Biochemist: A lone tryptophan sits in a mostly helical patch of tRNA uridine(34) hydroxylase from Xylella fastidiosa. That patch is our target, and the binder is a nanobody.

The target sequence is MVIINTAAYHFVSITQPQTLADQIRAHGEIAGLKGTVLIANEGINLFLAGEKEAINAFYAWLCADVRFAALHVKYSVSAYKPFARFKVKVRPEIISFRRGDISPLQVRAPGVSAHTLRDWLRRGCDDNGRRLVMLDARNQQEIAYGTFSGAMTLPITKFTGFPGALAHYRDLLSDATVVSFCTGGIRCEKAVLWMRADGMDNVLQLEGGILGYFEQVGGEGYDGRCFVFDKRVALDPQLRPLYDMRVVASFARSEIS

The starting nanobody is EVQLVESGGGLVQPGGSLTLSCAASGSSISGHDLAWYRQAPGKKRELVAGILSGDYTRYMDSVKGRFTISRDNAKNSVYLQMNSLRAEDTAVYYCAALQPKVGDKDYWGQGTLVTVSS

Backbone model:
């Protein structure tokens, strides 16, 4: 049996998030899906697992709505469902940052494609010759499984700690082009907007995060695996899970915020 | 616009059988995904059985092999055959027709009570 796993997010205004949550719950349950869906006034964040036909039908239904027509879905496979339950939750944010004046709804943070980043990593600089720094916005537990070679990492356990931790390193970044990244991109949508609003004009996000990079260009410049918050624990550059089902994979459960 | 009316509930002894019916009026439900849900006192509403387009069926684990969902598009109806009933099957059973588009309200019936008691 092949299980299709998906990760997707989209910032879009949702005026009745509980109504949407009730519909998504019903449609996902009847399709036999597992995973987590976060819904807020600012958008949707989905992690789903199921059979191919069920996954395709669910996204066909969801993306027929104009609000979600541009939803970019990342796919991977496993021999098992990495979630035990199907949870649909309404939250204040689809990724917690707790900086109310930062809104991806109004303007998207500037980014760099996976193909362009691979070229920059090969040279060690951007297209203008500026020194390249990769900035990992993920928690230390995630970084333990792997990150981009030589990336700057921060001593954080929650994404909401990113601004405070970054303060100690800002001067080191002033002469570089900084590419911030996370697993799927959602954290950097907020982090880069905040960093630029805080005076760092030299920061870009990696479009699609680590998993988007793996999907498009593979693992060049990346050491190890990419942690994921489910029973797969981590994915290699070919998007293959760790096969150790005994890892405390139930733990991967708690950090989708 | 669709109205859903359930019928066939009642009192039955453990091990017994009931057939629930759900008749739709107003519009055809042939393009909708259809489901039976139930809600026991003090519990959250839960999916019991679903029938998707193309007649693919899905059941909650505790009812597999005992319950059968079916649809009759000519009668604009959905059915739930319940066999080998147990005390824990006691609940109000609801019929639902899920909208093919996001944003439109899904249709729900008023419910029919099934009581399994010796």
């Amino acid at each position: 049996m092949v299980i299709i796993n998906t990760a997707a997010y989209h910032f879009v205004s949702i005026t009745q998030p509980q109504t949407l949550a009730d519909q998504i719950r019903a449609h996902g349950e009847i399709a036999g899906l597992k995973g987590t869906v976060l819904i807020a006034n600012e958008g949707i964040n989905l992690f789903l697992a199921g059979e191919k036909e069920a996954i395709n039908a669910f996204y066909a239904w969801l993306c027929a709505d104009v609000r979600f027509a541009a939803l970019h879905v990342k796919y991977s496979v496993s021999a098992y469902k990495p979630f035990a339950r199907f949870k649909v939750k309404v939250r204040p944010e689809i990724i917690s940052f707790r900086r109310g004046d930062i809104s991806p709804l109004q303007v998207r943070a500037p980014g760099v494609s996976a193909h362009t980043l691979r070229d920059w990593l090969r040279r060690g600089c951007d297209d203008n010759g500026r020194r390249l720094v990769m900035l990992d916005a993920r928690n230390q537990q995630e970084i333990a499984y792997g990150t981009f070679s030589g990336a700057m990492t921060l001593p954080i356990t929650k994404f909401t700690g990113f601004p405070g931790a970054l303060a100690h390193y800002r001067d080191l970044l002033s002469d570089a082009t900084v590419v911030s990244f996370c697993t799927g991109g959602i954290r950097c949508e907020k982090a880069v907007l905040w960093m630029r609003a805080d005076g760092m004009d030299n920061v870009l996000q990696l479009e699609g995060g680590i998993l988007g990079y793996f999907e498009q260009v593979g693992g060049e410049g990346y050491d190890g695996r990419c942690f994921v918050f489910d029973k797969r624990v981590a994915l290699d550059p070919q998007l293959r899970p760790l096969y150790d089902m005994r890892v405390v994979a139930s733990f991967a459960r708690s950090e989708i915020s | 616009e669709v109205q859903l009316v359930e019928s066939g509930g009642g009192l039955v002894q453990p091990g017994g059988s009931l057939t629930l019916s759900c008749a739709a009026s107003g519009s055809s439900i042939s393009g909708h995904d259809l489901a039976w849900y139930r809600q026991a006192p003090g519990k959250k509403r839960e999916l019991v059985a679903g029938i998707l387009s193309g007649d693919y069926t899905r059941y909650m684990d505790s009812v597999k092999g005992r319950f059968t969902i079916s649809r009759d598009n000519a009668k604009n109806s959905v059915y739930l055959q319940m066999n080998s009933l147990r005390a824990e099957d006691t609940a109000v059973y609801y019929c639902a027709a899920l909208q093919p588009k996001v944003g439109d309200k899904d249709y729900w019936g008023q419910g029919t009570l099934v009581t399994v008691s010796s």

How are its variants compared?

Structural biologist: Every structure and binding outcome here is computed, not measured. Each candidate is made from the running best and compared with it. Numbering is sequential along each chain, with no antibody scheme.

Biochemist: What does L98G, in CDR3, do?

Structural biologist: It is predicted to weaken binding. Leu98 rests against the target's Ala26, His27 and Ile30, and glycine has no side chain to cover that helix. This is the likely cost, though the candidate cannot be placed reliably.

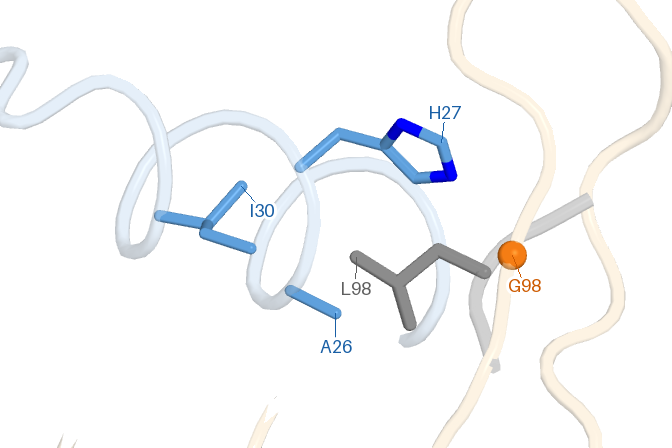
L98G overlaid on the earlier pose, with the old side chain gray, the new residue orange, and target Ala26, His27 and Ile30 blue. The close-ups each come from a single predicted structure, whose polar contacts are dashed; only those that persist from model to model count as bonds in the text.

Biochemist: And V102P, further along that loop?

Structural biologist: That is predicted to strengthen binding greatly, and becomes the running best. Proline keeps valine's contacts with target Trp61, Leu62 and Asp65 and adds Leu20, while binder Lys101 now meets target Ala64. The ring probably suits this largely hydrophobic spot and may stiffen the loop.

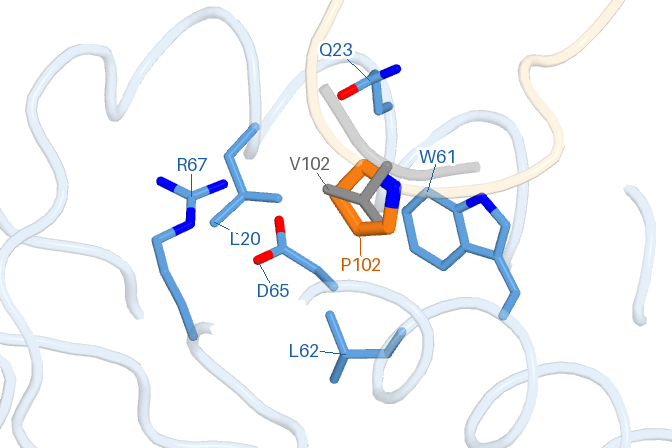
V102P among target Leu20, Trp61, Leu62 and Asp65.

Biochemist: How about A35P/D106Y, in CDR1 and CDR3?

Structural biologist: The pair is predicted to weaken binding. Pro35 sits more firmly on target Ile30 than alanine does. Tyr106 replaces aspartate's hydrogen bond to target Gln23 with one to its backbone, and leans on Gln23 and Ala26. Binder Asp33 gains a bond to target His27 as binder Gln99 loses one. These contacts don't explain the decline.

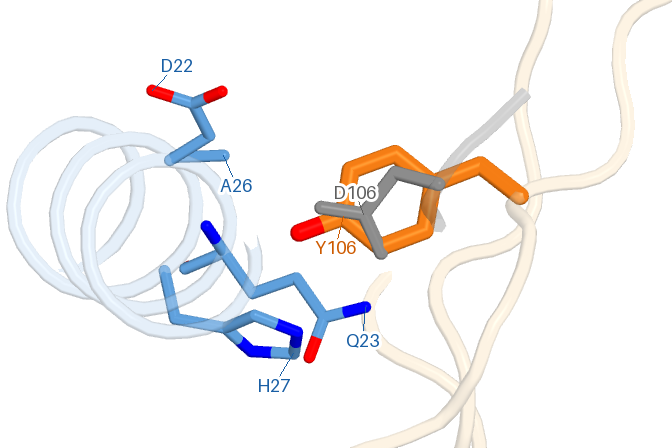
D106Y beside target Gln23 and Ala26.

Biochemist: What happens with Q99G in CDR3?

Structural biologist: Binding is predicted to strengthen, so Gly99 joins Pro102 in the running best. Its backbone keeps the hydrogen bond to target Trp61 but not the one to His27, and binder Asp106 lets go of target Gln23. However, binder Leu47 reaches target Ile30, and binder Tyr56 reaches target Glu53 and Ala54. Glycine may let the nanobody settle more favorably.

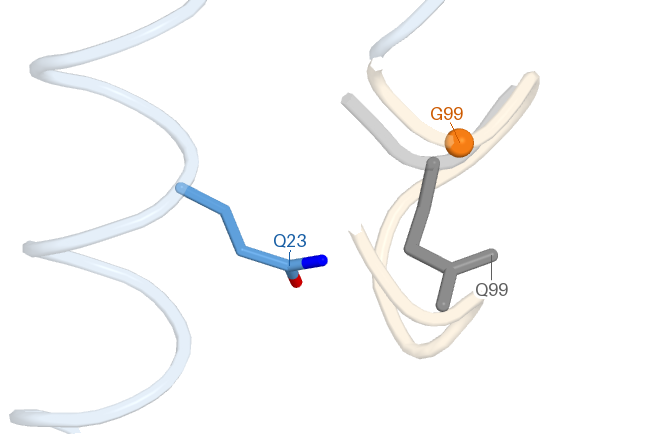
Q99G near target Gln23.

Biochemist: What about P102F?

Structural biologist: It is predicted to weaken binding sharply. Proline nestles among target Leu20, Trp61, Leu62 and Asp65, whereas phenylalanine gives no trustworthy arrangement. Its ring may be too large for the space.

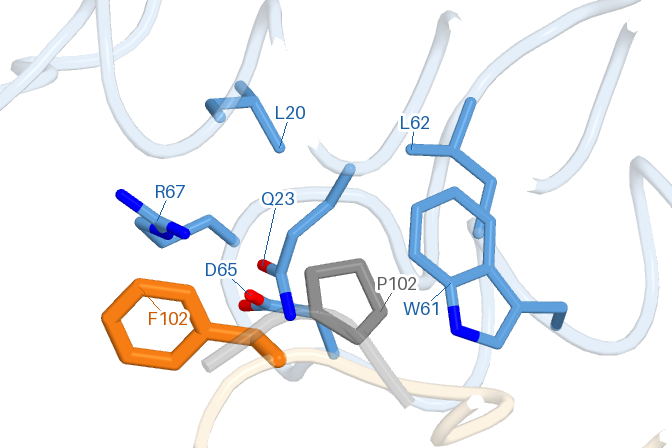
P102F overlaid on the earlier pose, with target Leu20, Trp61, Leu62 and Asp65.

Biochemist: And R58V/K101G, across CDR2 and CDR3?

Structural biologist: A large weakening is predicted. In the running best, Arg58 hydrogen-bonds to the target's Ile30 backbone and lies along Ala31 and Gly32, while binder Lys101 touches target Ala64. Shorter residues might not reach, but the new pose is uncertain, and neither mutation can be blamed alone.

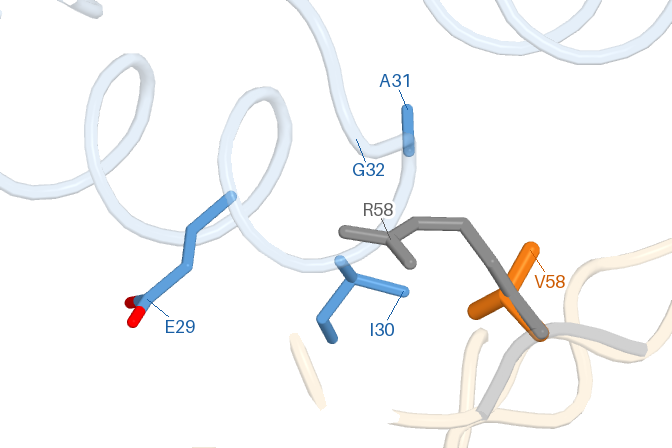
R58V overlaid on the earlier pose, beside target Ile30, Ala31 and Gly32.

Biochemist: How does R58W fare?

Structural biologist: This mutation is predicted to weaken binding. Tryptophan touches target Gly32 but gives up Ala31 and the bond to Ile30. Binder Tyr56 also trades its hydrogen bond to target Glu51 for simple contact. Flexible, positive arginine probably suits the exposed carbonyls at this helix end better.

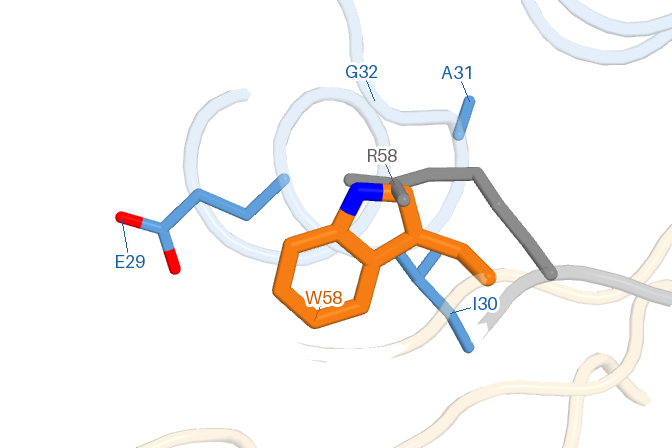
R58W beside target Ile30, Ala31 and Gly32.

Biochemist: What comes of G54N/P100T, in CDR2 and CDR3?

Structural biologist: Together they are predicted to strengthen binding, and both enter the running best. Gly54 has no steady partner, whereas Asn54 hydrogen-bonds to the backbone of target Glu53. Thr100, like proline, only grazes target Trp61 and Ala64. Binder Leu52 and Tyr56 add contacts with target Ala54 and Glu51, respectively. The new bond is a plausible contributor, but its effect isn't isolated.

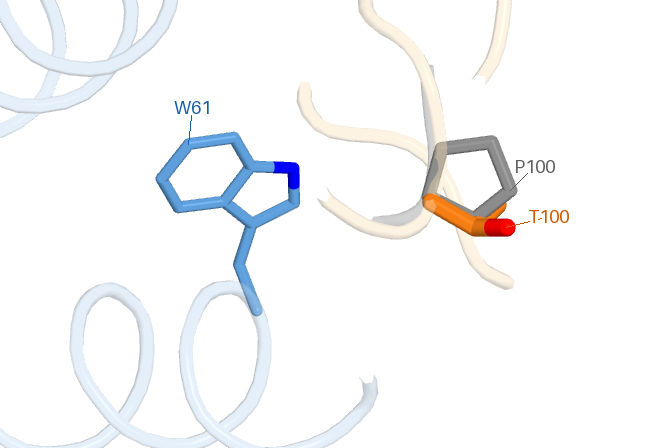
P100T near target Trp61.

Biochemist: And Y56K/R58P, both in CDR2?

Structural biologist: They are predicted to weaken binding greatly, and the nanobody docks differently. Lys56 makes a salt bridge with target Glu51, replacing tyrosine's hydrogen bond and its broad contact with Glu51, Glu53 and Ala54. Pro58 leaves target Ala31 and Gly32 and merely brushes Ile30. A charge pair apparently cannot make up for all that.

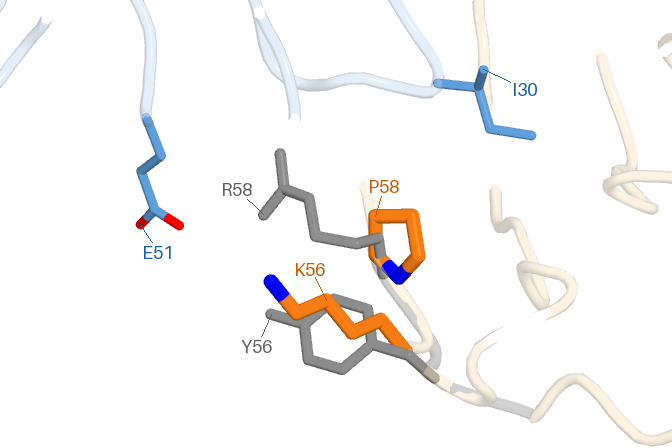
Y56K/R58P with target Ile30 and Glu51, the old binder overlaid on the new pose.

Biochemist: What does L52R do in that loop?

Structural biologist: Binding is predicted to weaken considerably. Leucine covers target Ile30, Ala31, Ala54 and Ala57, a nonpolar surface spanning two helices. Arginine retains only Ile30 and forms a salt bridge with target Glu53, while binder Asp33 and Ala35 lose hold of target His27 and Ile30. A long, charged side chain seems ill suited here.

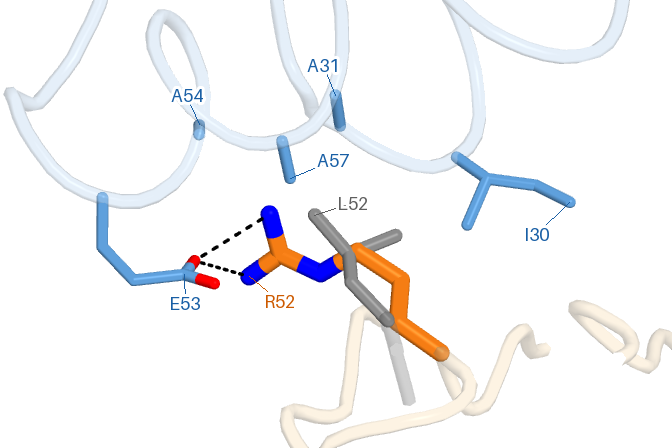
L52R among target Ile30, Ala31, Glu53, Ala54 and Ala57.

Biochemist: How about N54P/Y56T?

Structural biologist: That candidate is predicted to weaken binding severely. Neither new residue keeps a steady contact, so the hydrogen bonds to target Glu53 and Glu51 disappear, along with the aromatic ring's packing. Proline has no hydrogen-bond donor, and threonine is probably too short to stand in for tyrosine.

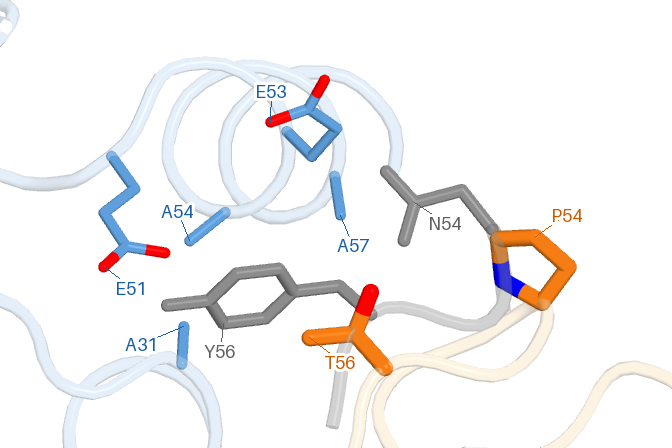
N54P/Y56T near target Glu51, Glu53 and Ala54.

Biochemist: And D33R/L98V, in CDR1 and CDR3?

Structural biologist: The prediction is much weaker binding, with a shifted pose. Asp33 touches and hydrogen-bonds to target His27; arginine instead bonds to the backbones of target His27 and Ala57 and rests on Ala57. Val98 keeps target His27 but loses Ala26 and Ile30. Either mutation could be responsible.

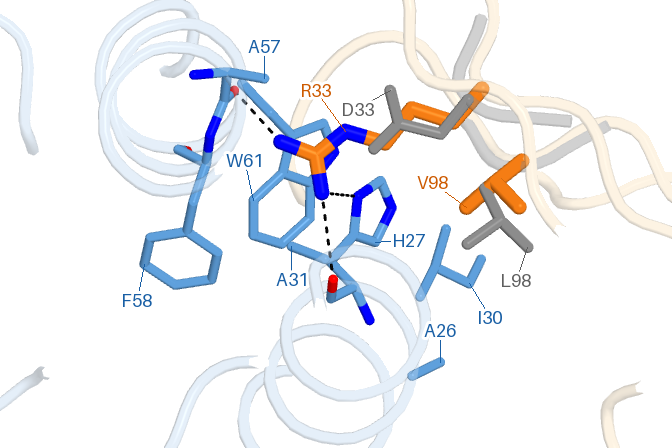
D33R/L98V with target Ala26, His27, Ile30 and Ala57.

Biochemist: What about L98T/T100Y?

Structural biologist: These are predicted to weaken binding. Thr98 also holds only target His27, and Tyr100 skims target Trp61 and Ala64 just as threonine does. Binder Asp33 and Gly99 lose their bonds to target His27 and Trp61. Every replacement of Leu98 so far is shorter, suggesting that its reach matters, though tyrosine may share the cost.

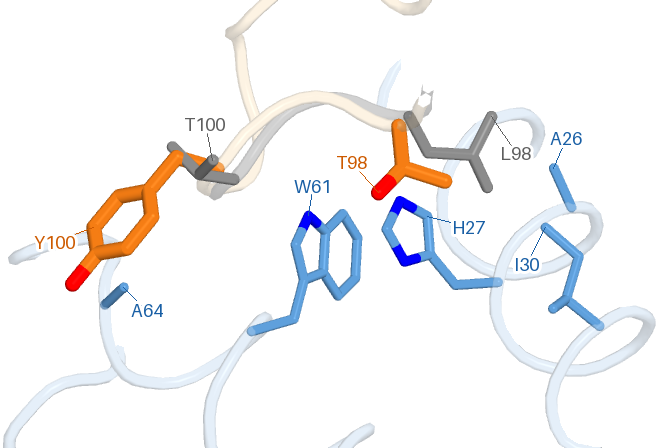
L98T/T100Y with target Ala26, His27, Ile30, Trp61 and Ala64.

Biochemist: How does L52V/P102T compare?

Structural biologist: It is predicted to weaken binding greatly. Val52 loses target Ala54, and Thr102 loses target Leu62 while gaining a hydrogen bond to Asp65. Binder Tyr56 also drops its bond to target Glu51. Thinner nonpolar coverage may outweigh the added polar contact.

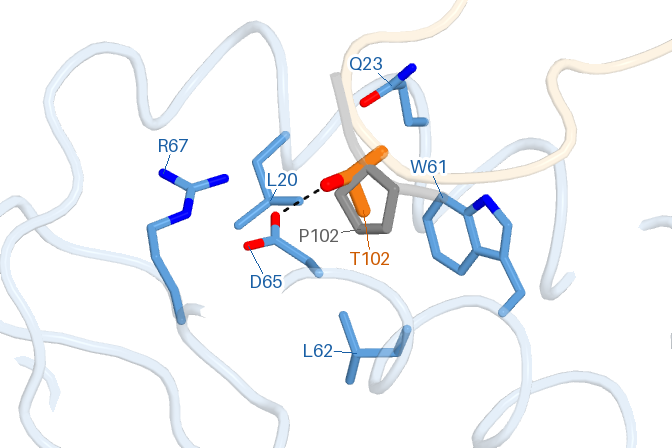
P102T among target Leu20, Trp61, Leu62 and Asp65.

Biochemist: And T100N?

Structural biologist: Predicted binding is essentially unchanged, so the running best keeps threonine. Both side chains make only glancing contact with target Trp61 and Ala64, which presumably leaves little to gain or lose.

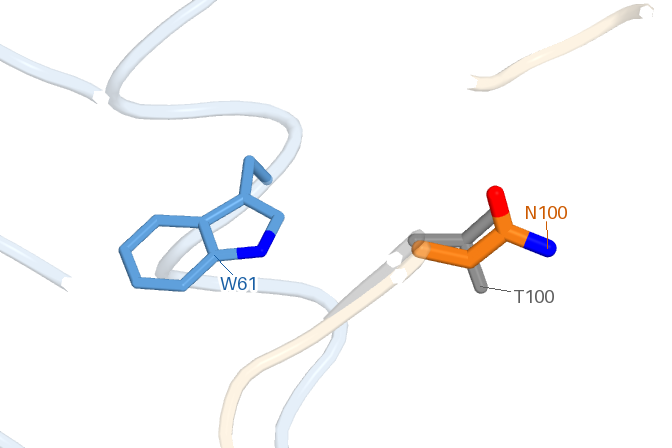
T100N near target Trp61.

Biochemist: What does G99W do?

Structural biologist: It is predicted to weaken binding sharply. The backbone hydrogen bond to target Trp61 survives, so the contacts offer no explanation. Glycine outranks both glutamine and tryptophan here, perhaps because the loop needs its smallness or backbone freedom.

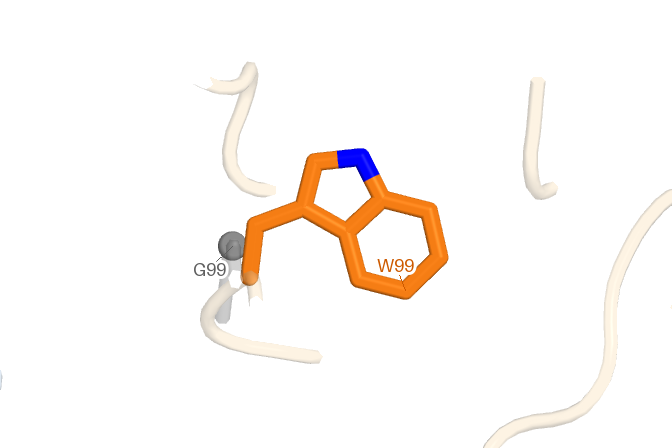
G99W, with no target residue near enough to draw.

Biochemist: And K101M/P102Y?

Structural biologist: Much weaker binding is predicted. Met101 touches target Asp65 instead of Ala64. Tyr102 scarcely reaches target Asp65 and loses proline's contacts with Leu20, Trp61 and Leu62. As with phenylalanine, an aromatic ring seems not to fit, though methionine's share is unknown.

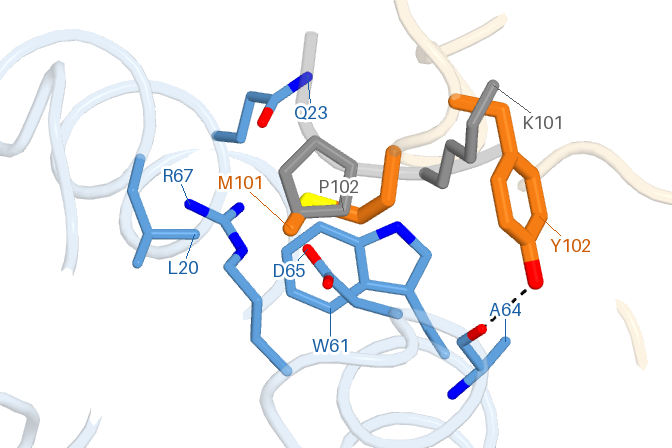
K101M/P102Y with target Leu20, Trp61, Ala64 and Asp65, the old binder overlaid on the new pose.

Biochemist: Which candidate ranks highest overall?

Structural biologist: The one carrying G54N/Q99G/P100T/V102P. It is predicted to bind far more strongly than the start, with a confidently modelled interface.

Its sequence is EVQLVESGGGLVQPGGSLTLSCAASGSSISGHDLAWYRQAPGKKRELVAGILSNDYTRYMDSVKGRFTISRDNAKNSVYLQMNSLRAEDTAVYYCAALGTKPGDKDYWGQGTLVTVSS

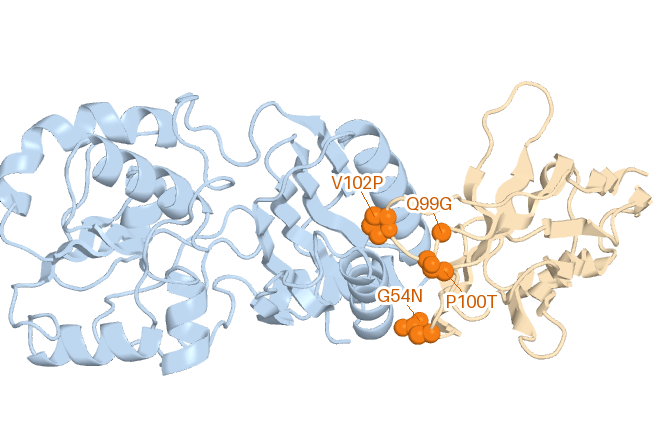
The final complex, with the target pale blue, the binder pale orange, and side chains differing from the start as orange spheres.

Biochemist: So what does this target want from a binder?

Structural biologist: The predictions favor closely fitted nonpolar side chains: compact Pro102 against target Leu20, Trp61 and Leu62, binder Leu98 across target Ala26, His27 and Ile30, and binder Leu52 over target Ile30 and the nearby alanines.

Around them, they favor hydrogen bonds from binder Tyr56 to target Glu51, binder Asp33 to target His27, and the CDR3 backbone to target Gln23 and Trp61, with glycine at binder position 99. Binder Asn54 may help too, and long, flexible Arg58 suits the helix end at target Ala31 and Gly32. Binder position 100 accepts threonine or asparagine.

They disfavor aromatic bulk at binder positions 99 and 102, shorter side chains at 98, and giving up broad packing at 52 or 56 for a salt bridge, although the evidence at 56 comes only from paired mutations.